The target is a putative secreted protein from Sagittula, possibly just one domain of it: MRQAWILTLVIPALAACQPVPDARDPAPVCAAGQFAGLVGQPVAEAAVVPEPKRIIRPGDMITEDYRLDRTNVYLDAQDVITTLKCG

The starting binder is a nanobody, numbered sequentially along its chain: QVQLQESGGGLVQSGGSLRLSCAASRNIGDFPLIGWYRQAPGNQRELVASIFRSGKTYYVDSVKGRFTISRDIAENTVYLQMNSLNPEDTAVYYCKGLELRSGRLKSYWGKGTQVTVSS

Co-folded model of the target and the binder:
Amino acid sequence: MRQAWILTLVIPALAACQPVPDARDPAPVCAAGQFAGLVGQPVAEAAVVPEPKRIIRPGDMITEDYRLDRTNVYLDAQDVITTLKCG
Amino acid sequence: QVQLQESGGGLVQSGGSLRLSCAASRNIGDFPLIGWYRQAPGNQRELVASIFRSGKTYYVDSVKGRFTISRDIAENTVYLQMNSLNPEDTAVYYCKGLELRSGRLKSYWGKGTQVTVSS
């Protein structure tokens, strides 16, 4: 006979297997990766990028308070999106 | 896969009006952005108007006051009402949708509808 039980209490362990969303994943909190498809598009489409974000044009002064959750959307002189980066 | 189908294009005299429709195969209420682009012969495709998930709209300067973008979420359709048309509005008009799926932004285009404005 087997056994057999047993029971297998194994079951309880599964109840605790929730990934804690403590993955304050620096990259996932910043939307640069998710919205990389905006490169080459006009600045108007940057409105789909979630906050916090900032739009950076050539020559703009940028604060040095590097924030991993903020998405920086860089433009060229024609207001076309060139790069998205966290910071 | 999202499918977008434009309709409502045609020939119209200068000063006239047309209403374009873009029917989507998926719930447009979930799209961060749906909009209209146009491409005249010899030119690159350019943005005309956008409507965001929030309902806010955007227009390029050349069409402000003449064109109105709107949507009917229940019918899964986005519209572009074009008034006071002039020959410079002649182009193929394309519907574009942005979808955020599986952590990546993806764009979809319709096949386009011809708008011709005669003088």
């Amino acid at each position: 006979m087997r056994q057999a039980w047993i029971l297998t209490l194994v079951i309880p362990a599964l109840a605790a297997c929730q990934p804690v969303p403590d993955a304050r994943d620096p990259a996932p909190v910043c939307a640069a990766g998710q919205f990389a498809g905006l490169v080459g598009q006009p600045v108007a489409e940057a409105a789909v990028v979630p906050e916090p974000k900032r739009i950076i044009r050539p020559g703009d002064m940028i604060t040095e308070d590097y924030r991993l959750d903020r998405t920086n959307v860089y433009l060229d002189a024609q207001d076309v999106i060139t790069t998205l980066k966290c910071g | 896969q999202v499918q977008l189908q434009e309709s409502g294009g045609g020939l119209v005299q200068s000063g006239g009006s047309l209403r374009l429709s873009c029917a989507a195969s998926r719930n447009i209420g979930d799209f961060p952005l749906i909009g209209w682009y146009r491409q005249a012969p010899g030119n690159q495709r350019e943005l005309v108007a956008s409507i965001f998930r929030s309902g806010k709209t955007y227009y390029v300067d050349s069409v402000k006051g003449r064109f109105t973008i709107s949507r009917d979420i229940a019918e899964n359709t986005v519209y572009l009402q074009m008034n006071s048309l002039n020959p410079e509005d002649t182009a193929v008009y394309y519907c574009k949708g942005l979808e955020l799926r599986s952590g990546r932004l993806k764009s979809y285009w319709g096949k386009g509808t011809q708008v011709t404005v005669s003088s």

All structures and binding outcomes here are computed predictions, not measurements.

## Variant 1: L33R/L105I

The first variant carries L33R/L105I and is predicted to bind more loosely than the starting design. Before the swaps, Leu33 in the binder's CDR1 rests against target Glu45 and Val48. Leu105 in CDR3 lies on target Phe35 and Leu38 and forms a backbone-to-backbone hydrogen bond with Gln34. The variant cannot be placed reliably, so neither swap can be singled out. The starting sequence remains the working design.

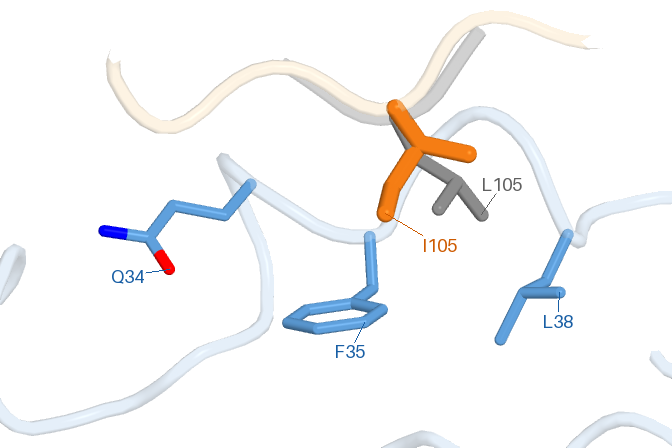
L105I near target Gln34, Phe35 and Leu38, overlaid on the earlier pose, with the old side chain gray, the new one orange and target residues blue. These views use one predicted model apiece and draw its polar contacts as dashes; only those that persist from model to model count as bonds in the text.

## Variant 2: L100G

Should L100G be made, recognition of the target is expected to deteriorate. Leu100 in CDR3 only grazes target Gln34 and Phe35, yet without it no dependable binding pose emerges. Glycine removes the side chain and frees the backbone, so the leucine may help hold the loop in shape. We keep it.

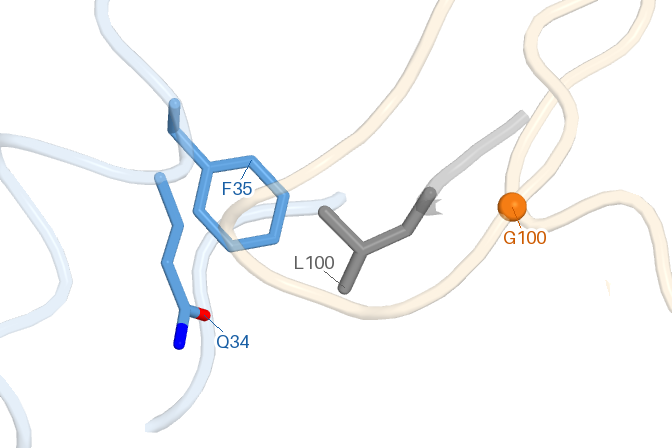
L100G beside target Gln34 and Phe35, overlaid on the earlier pose.

## Variant 3: L33D/L98D/G103E/R104L

If L33D/L98D/G103E/R104L is introduced, binding is predicted to weaken. Binder Leu33 and, more lightly, Leu98 touch target Glu45 and Val48, while Gly103 and Arg104 brush Gln34. The variant's pose is uncertain, but aspartates beside a glutamate and a nonpolar valine plausibly bring repulsion and the cost of shedding water. The set is dropped.

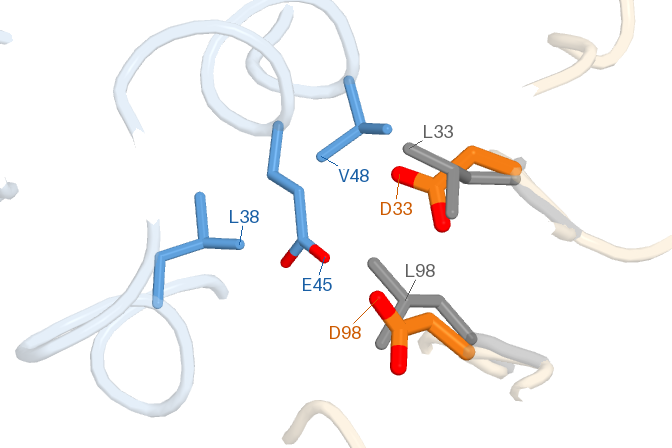
L33D/L98D near target Leu38, Glu45 and Val48, overlaid on the earlier pose.

## Variant 4: L33Y/L105H

At first look, L33Y/L105H seems to hurt predicted binding. Rings replace the binder leucines that cover target Val48 and Phe35, and no trustworthy pose results. Their shape or polarity may suit these surfaces poorly. Both leucines stay.

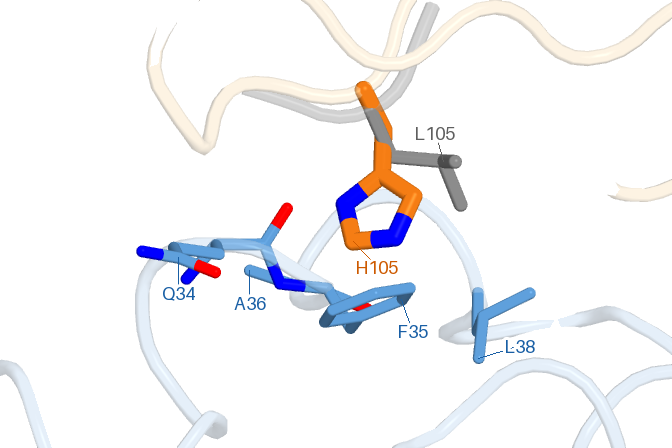
L105H near target Gln34, Phe35 and Leu38, overlaid on the earlier pose.

## Variant 5: S107I

For S107I, the computed result is much tighter binding. Ser107 in CDR3 has no lasting contact with the target, whereas isoleucine reaches Gln41 in a target loop. Glutamine has a polar tip but a nonpolar stem, so a larger hydrophobic neighbor can probably bury useful surface against it. This lone swap earns the credit and enters the working design.

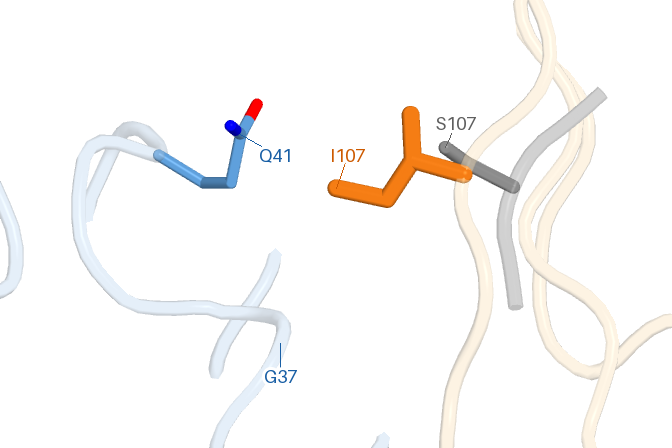
S107I beside target Gly37 and Gln41.

## Variant 6: R104P

With R104P, the binder is predicted to bind about as before. In the working design, Arg104 of CDR3 hydrogen-bonds to the backbone of target Gly33. Proline gives up that bond and only skims Gln34, while binder Leu100 settles against Gln34. Either the bond is worth little or the new contact offsets its loss. The swap is not adopted.

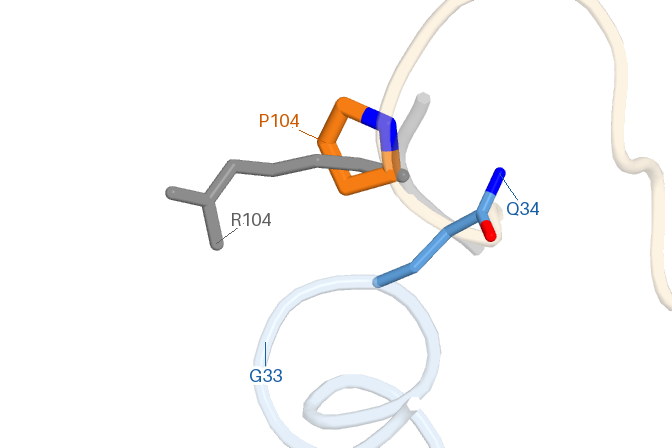
R104P beside target Gly33 and Gln34.

## Variant 7: P32L/R104I

Next is P32L/R104I, predicted to bind more tightly than the working design. Pro32 in CDR1 touches only target Val48, but leucine spans both Val48 and Phe35, a natural nonpolar match. Ile104 trades the arginine's hydrogen bond for glancing contact with Gly33 and Gln34. Elsewhere, binder Leu98 closes on target Glu45, and Leu105 on Gly37. The added packing is a likely explanation, though the two swaps cannot be separated. Both are carried forward.

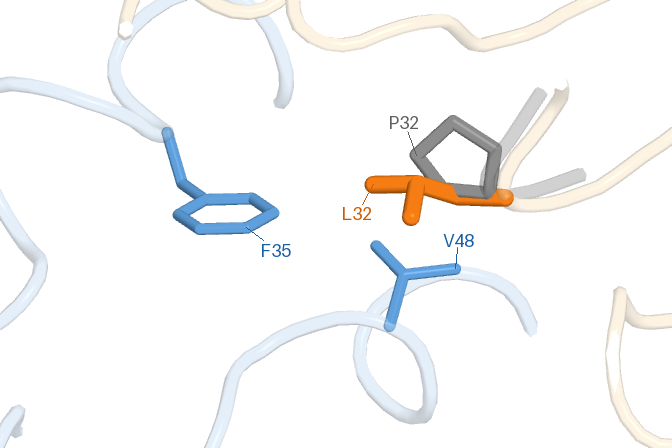
P32L beside target Phe35 and Val48.

## Variant 8: G29L/R53A/E99L/R101V

Make G29L/R53A/E99L/R101V, and recognition of the target is expected to improve. These positions, spread across all three CDRs, have no persistent target contact before or after, so contacts do not explain the gain. Removing charges or changing loop flexibility might matter indirectly. All four swaps join the working design.

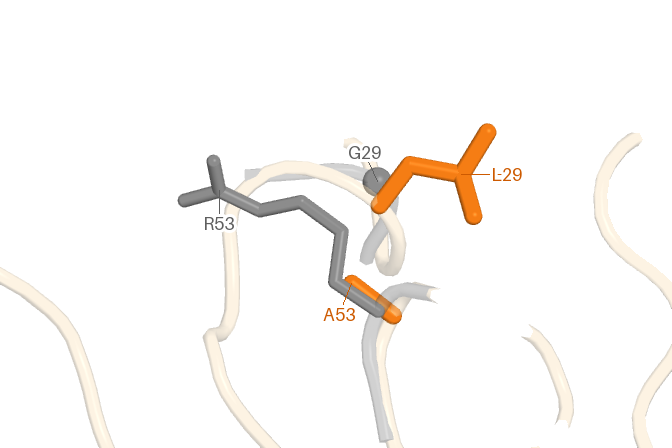
G29L/R53A, with no target residue close enough to be drawn.

## Variant 9: L32D/Y58L/K96R/L100R

If L32D/Y58L/K96R/L100R goes into the binder, predicted binding weakens sharply. Charged residues replace Leu32 and Leu100, which both now lean on target Phe35, and CDR2 loses the tyrosine ring that covers target Ala44. Lys96 in CDR3 hydrogen-bonds to target Gln41 and forms a salt bridge with Glu45; arginine keeps the charge but changes its geometry. With no reliable pose, charge beside Phe35 is only one suspect. None of the swaps is kept.

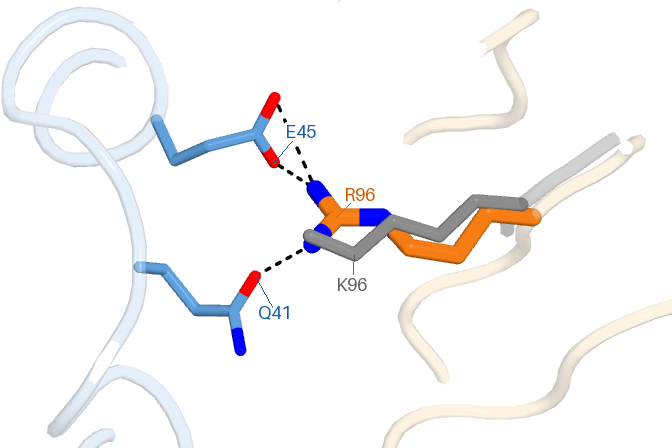
K96R beside target Gln41 and Glu45.

## Variant 10: K96I/L98Q

In brief, K96I/L98Q seems to hurt predicted binding badly. Isoleucine cannot reproduce the binder lysine's bonds to target Gln41 and Glu45, and glutamine brings a polar amide to where Leu98 meets Glu45 and Val48. No convincing pose is found. The pair probably puts the wrong chemistry at both sites, and it is set aside.

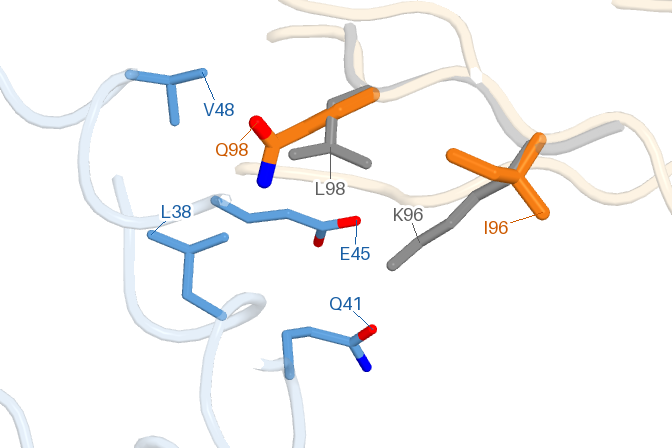
K96I/L98Q near target Leu38, Gln41, Glu45 and Val48, overlaid on the earlier pose.

## Variant 11: L33K/L105K

The calculation for L33K/L105K gives far weaker binding. A lysine at binder position 33 could in principle pair with target Glu45, but it displaces a leucine that also covers Val48. Lys105 would bring charge to the nonpolar patch of target Phe35, Gly37 and Leu38. The pose is unresolved, though burying these charges is likely costly. The working design is unchanged.

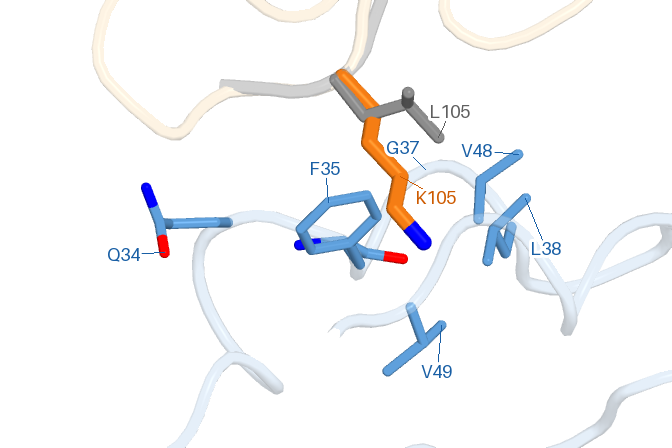
L105K near target Gln34, Phe35, Gly37, Leu38 and Val48, overlaid on the earlier pose.

## Variant 12: F52Y/L99I/I104R/I107T

Carrying F52Y/L99I/I104R/I107T, the binder is predicted to bind far less readily. Tyr52 in CDR2 keeps the phenylalanine's contacts with target Ala47 and Val48 and adds a hydrogen bond to the Ala44 backbone. Position 99 stays clear of the target, and Arg104 does not recover its earlier bond to Gly33. Thr107 loses target Gln41, and binder Leu105 loses Gly37. Given variant 5, position 107 is the leading suspect. A new hydrogen bond does not guarantee a gain overall, and the set is dropped.

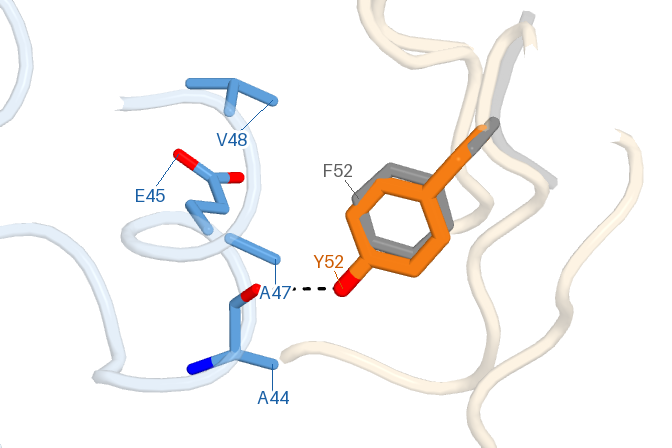
F52Y beside target Ala44, Glu45, Ala47 and Val48.

## Variant 13: L98Y/L105Y

Under evaluation now is L98Y/L105Y, which is predicted to bind much more loosely than the working design. Binder Leu98 fits against target Glu45 and Val48, and Leu105 against Phe35, Gly37 and Leu38. The variant finds no credible pose, perhaps because two bulky rings with hydroxyls crowd these neighboring sites. We retain the leucines.

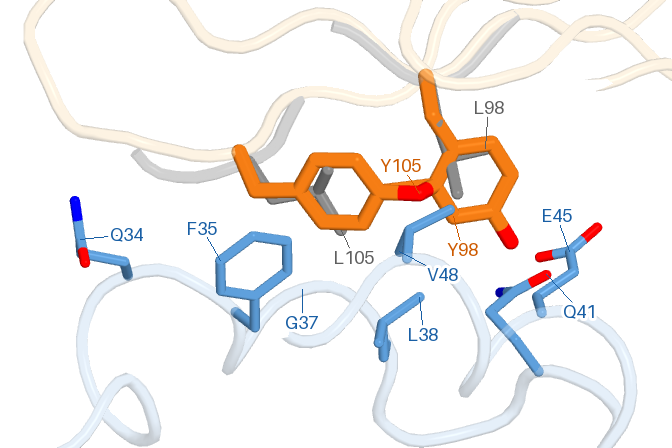
L98Y/L105Y near target Phe35, Leu38, Glu45 and Val48, overlaid on the earlier pose.

## Variant 14: A53G/S54D/V101I/I104L

Should A53G/S54D/V101I/I104L be made, predicted recognition is essentially unaltered. Binder positions 53, 54 and 101 remain out of regular contact, and Leu104 brushes target Gly33 and Gln34 just as isoleucine does. These peripheral sites appear tolerant, even of a new charge at 54. The working design stands.

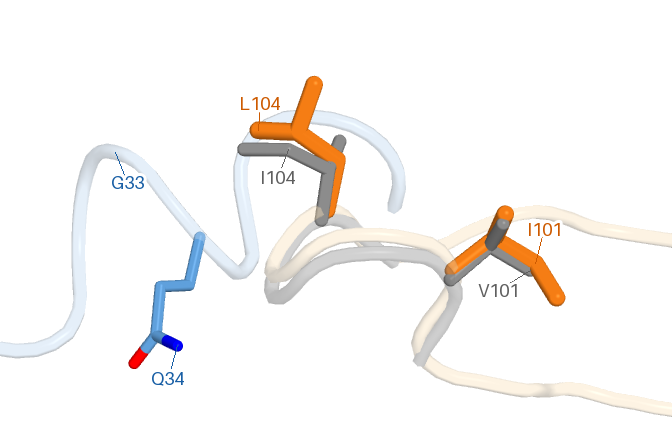
V101I/I104L, shown with target Gly33 and Gln34.

## Variant 15: G103R/L105I

Introduce G103R/L105I, and binding is expected to weaken greatly. The backbone of binder Gly103 hydrogen-bonds to target Gln34, whereas arginine makes only faint contact there. Ile105 keeps its own backbone bond to Gln34 and still meets Phe35 and Gly37, but no longer reaches Leu38. Binder Leu100 also slips off Phe35. Glycine may permit a turn that arginine resists, and isoleucine's branching nearer the backbone may shorten its reach. Neither swap is kept.

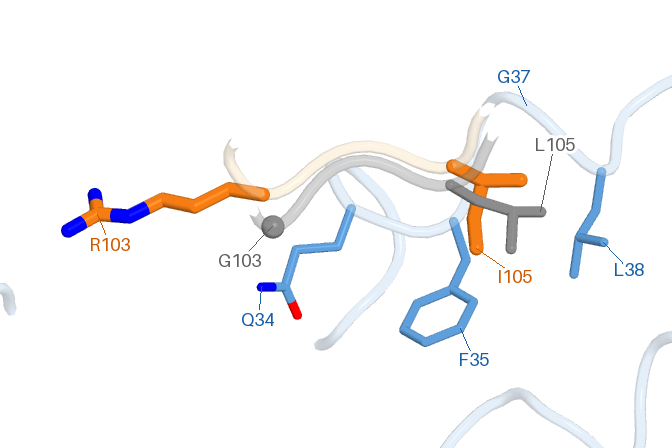
G103R/L105I beside target Gln34, Phe35, Gly37 and Leu38.

## Variant 16: I107S

On a quick reading, I107S seems to hurt predicted binding. Going back to serine removes the contact with target Gln41, and binder Leu105 again loses Gly37, as it does alongside Thr107 in variant 12. This suggests that Ile107 both touches the target and helps seat the nearby stretch of CDR3. The isoleucine stays.

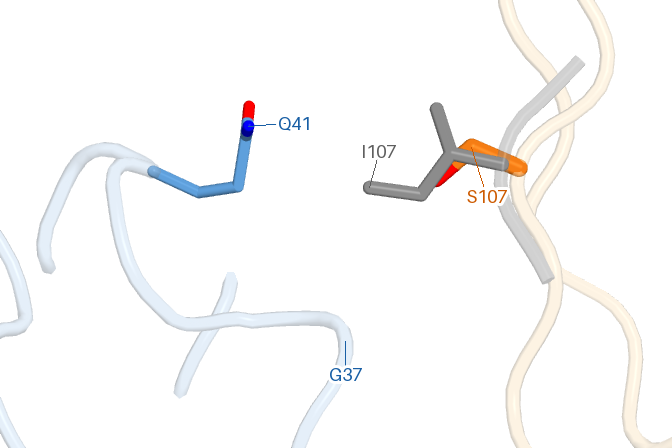
I107S beside target Gly37 and Gln41.

## Variant 17: L32V/L33Y/F52M/L98F

Computed for L32V/L33Y/F52M/L98F is weaker binding. The shorter Val32 loses target Phe35 and only grazes Val48. Tyr33 keeps Val48 but loses Glu45, and Met52 keeps Ala47 but loses Val48. Phe98 adds Leu38 to the leucine's contacts, so a ring can fit there. Meanwhile, binder Leu47 leaves target Pro42 and Leu105 leaves Gly37. The losses apparently outweigh the gain, suggesting that shape matters even among hydrophobic residues. The set is not adopted.

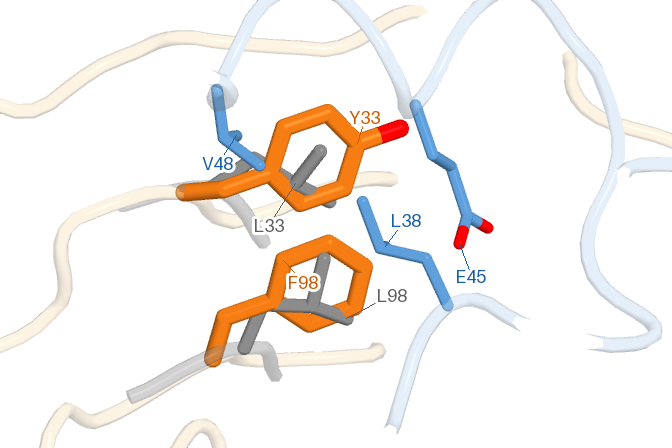
L33Y/L98F beside target Leu38, Glu45 and Val48.

## Variant 18: L32V/Y58V/K96T/G103T

With L32V/Y58V/K96T/G103T, the binder is expected to bind much less readily. The valines offer less reach than Leu32 has toward target Phe35 and Val48, or Tyr58 toward Ala44. Thr96 cannot form the salt bridge with Glu45, and Thr103 restricts a backbone that had bonded to Gln34. No firm pose emerges, so any of these could contribute. The working design is retained.

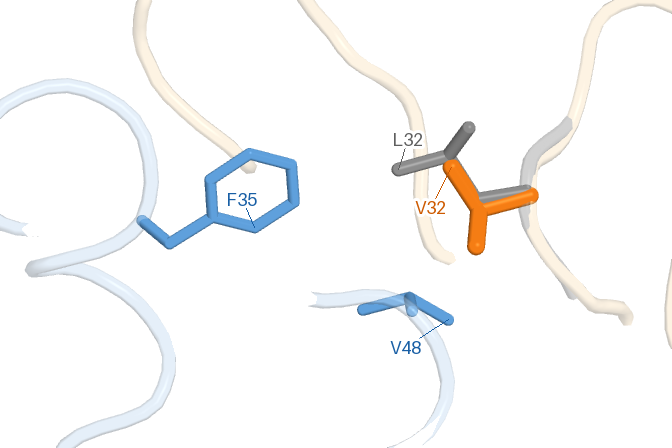
L32V near target Phe35 and Val48, overlaid on the earlier pose.

## What the predictions favor

The best design is variant 8, which carries G29L/P32L/R53A/E99L/R101V/R104I/S107I. It has a confidently modeled interface and is predicted to bind far better than the start. Its sequence is: QVQLQESGGGLVQSGGSLRLSCAASRNILDFLLIGWYRQAPGNQRELVASIFASGKTYYVDSVKGRFTISRDIAENTVYLQMNSLNPEDTAVYYCKGLLLVSGILKIYWGKGTQVTVSS

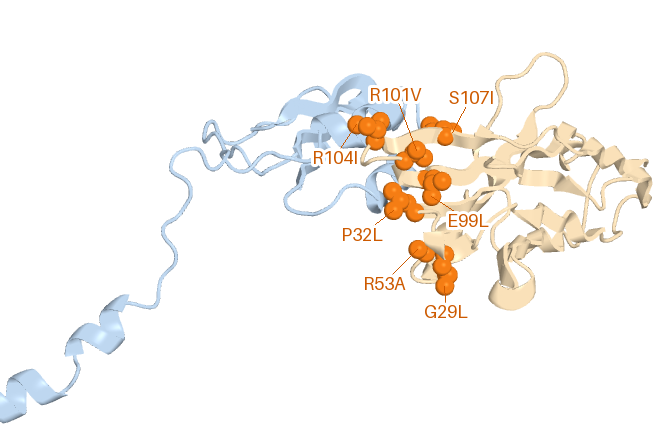
The whole final complex, with the target pale blue, the binder pale orange and side chains that differ from the start as orange spheres.

The predictions favor close nonpolar coverage of the target's helical surface. Binder Leu32, Leu100 and Leu105 surround target Phe35, with Leu105 extending to Gly37 and Leu38. Binder Leu32, Leu33, Phe52 and Leu98 gather around target Val48, while Tyr58 covers target Ala44 and framework Leu47 meets target Pro42. The evidence from single swaps favors a substantial hydrophobic side chain at two positions: isoleucine over serine at 107, against target Gln41, and leucine over glycine at 100.

Polar contacts are favored at specific points. Binder Lys96 engages target Gln41 and Glu45, framework Tyr37 hydrogen-bonds to Glu45, and the backbones of Gly103 and Leu105 bond to Gln34. Binder position 104 accepts varied side chains, and 53, 54 and 101 also appear flexible.

The predictions argue against charged or polar replacements for the interface leucines, small polar residues at 107, and replacing Lys96, Gly103 or Leu105, even with a near relative. Apart from positions 100 and 107, those warnings come from combined swaps, so they are firmer as a pattern than for any one residue.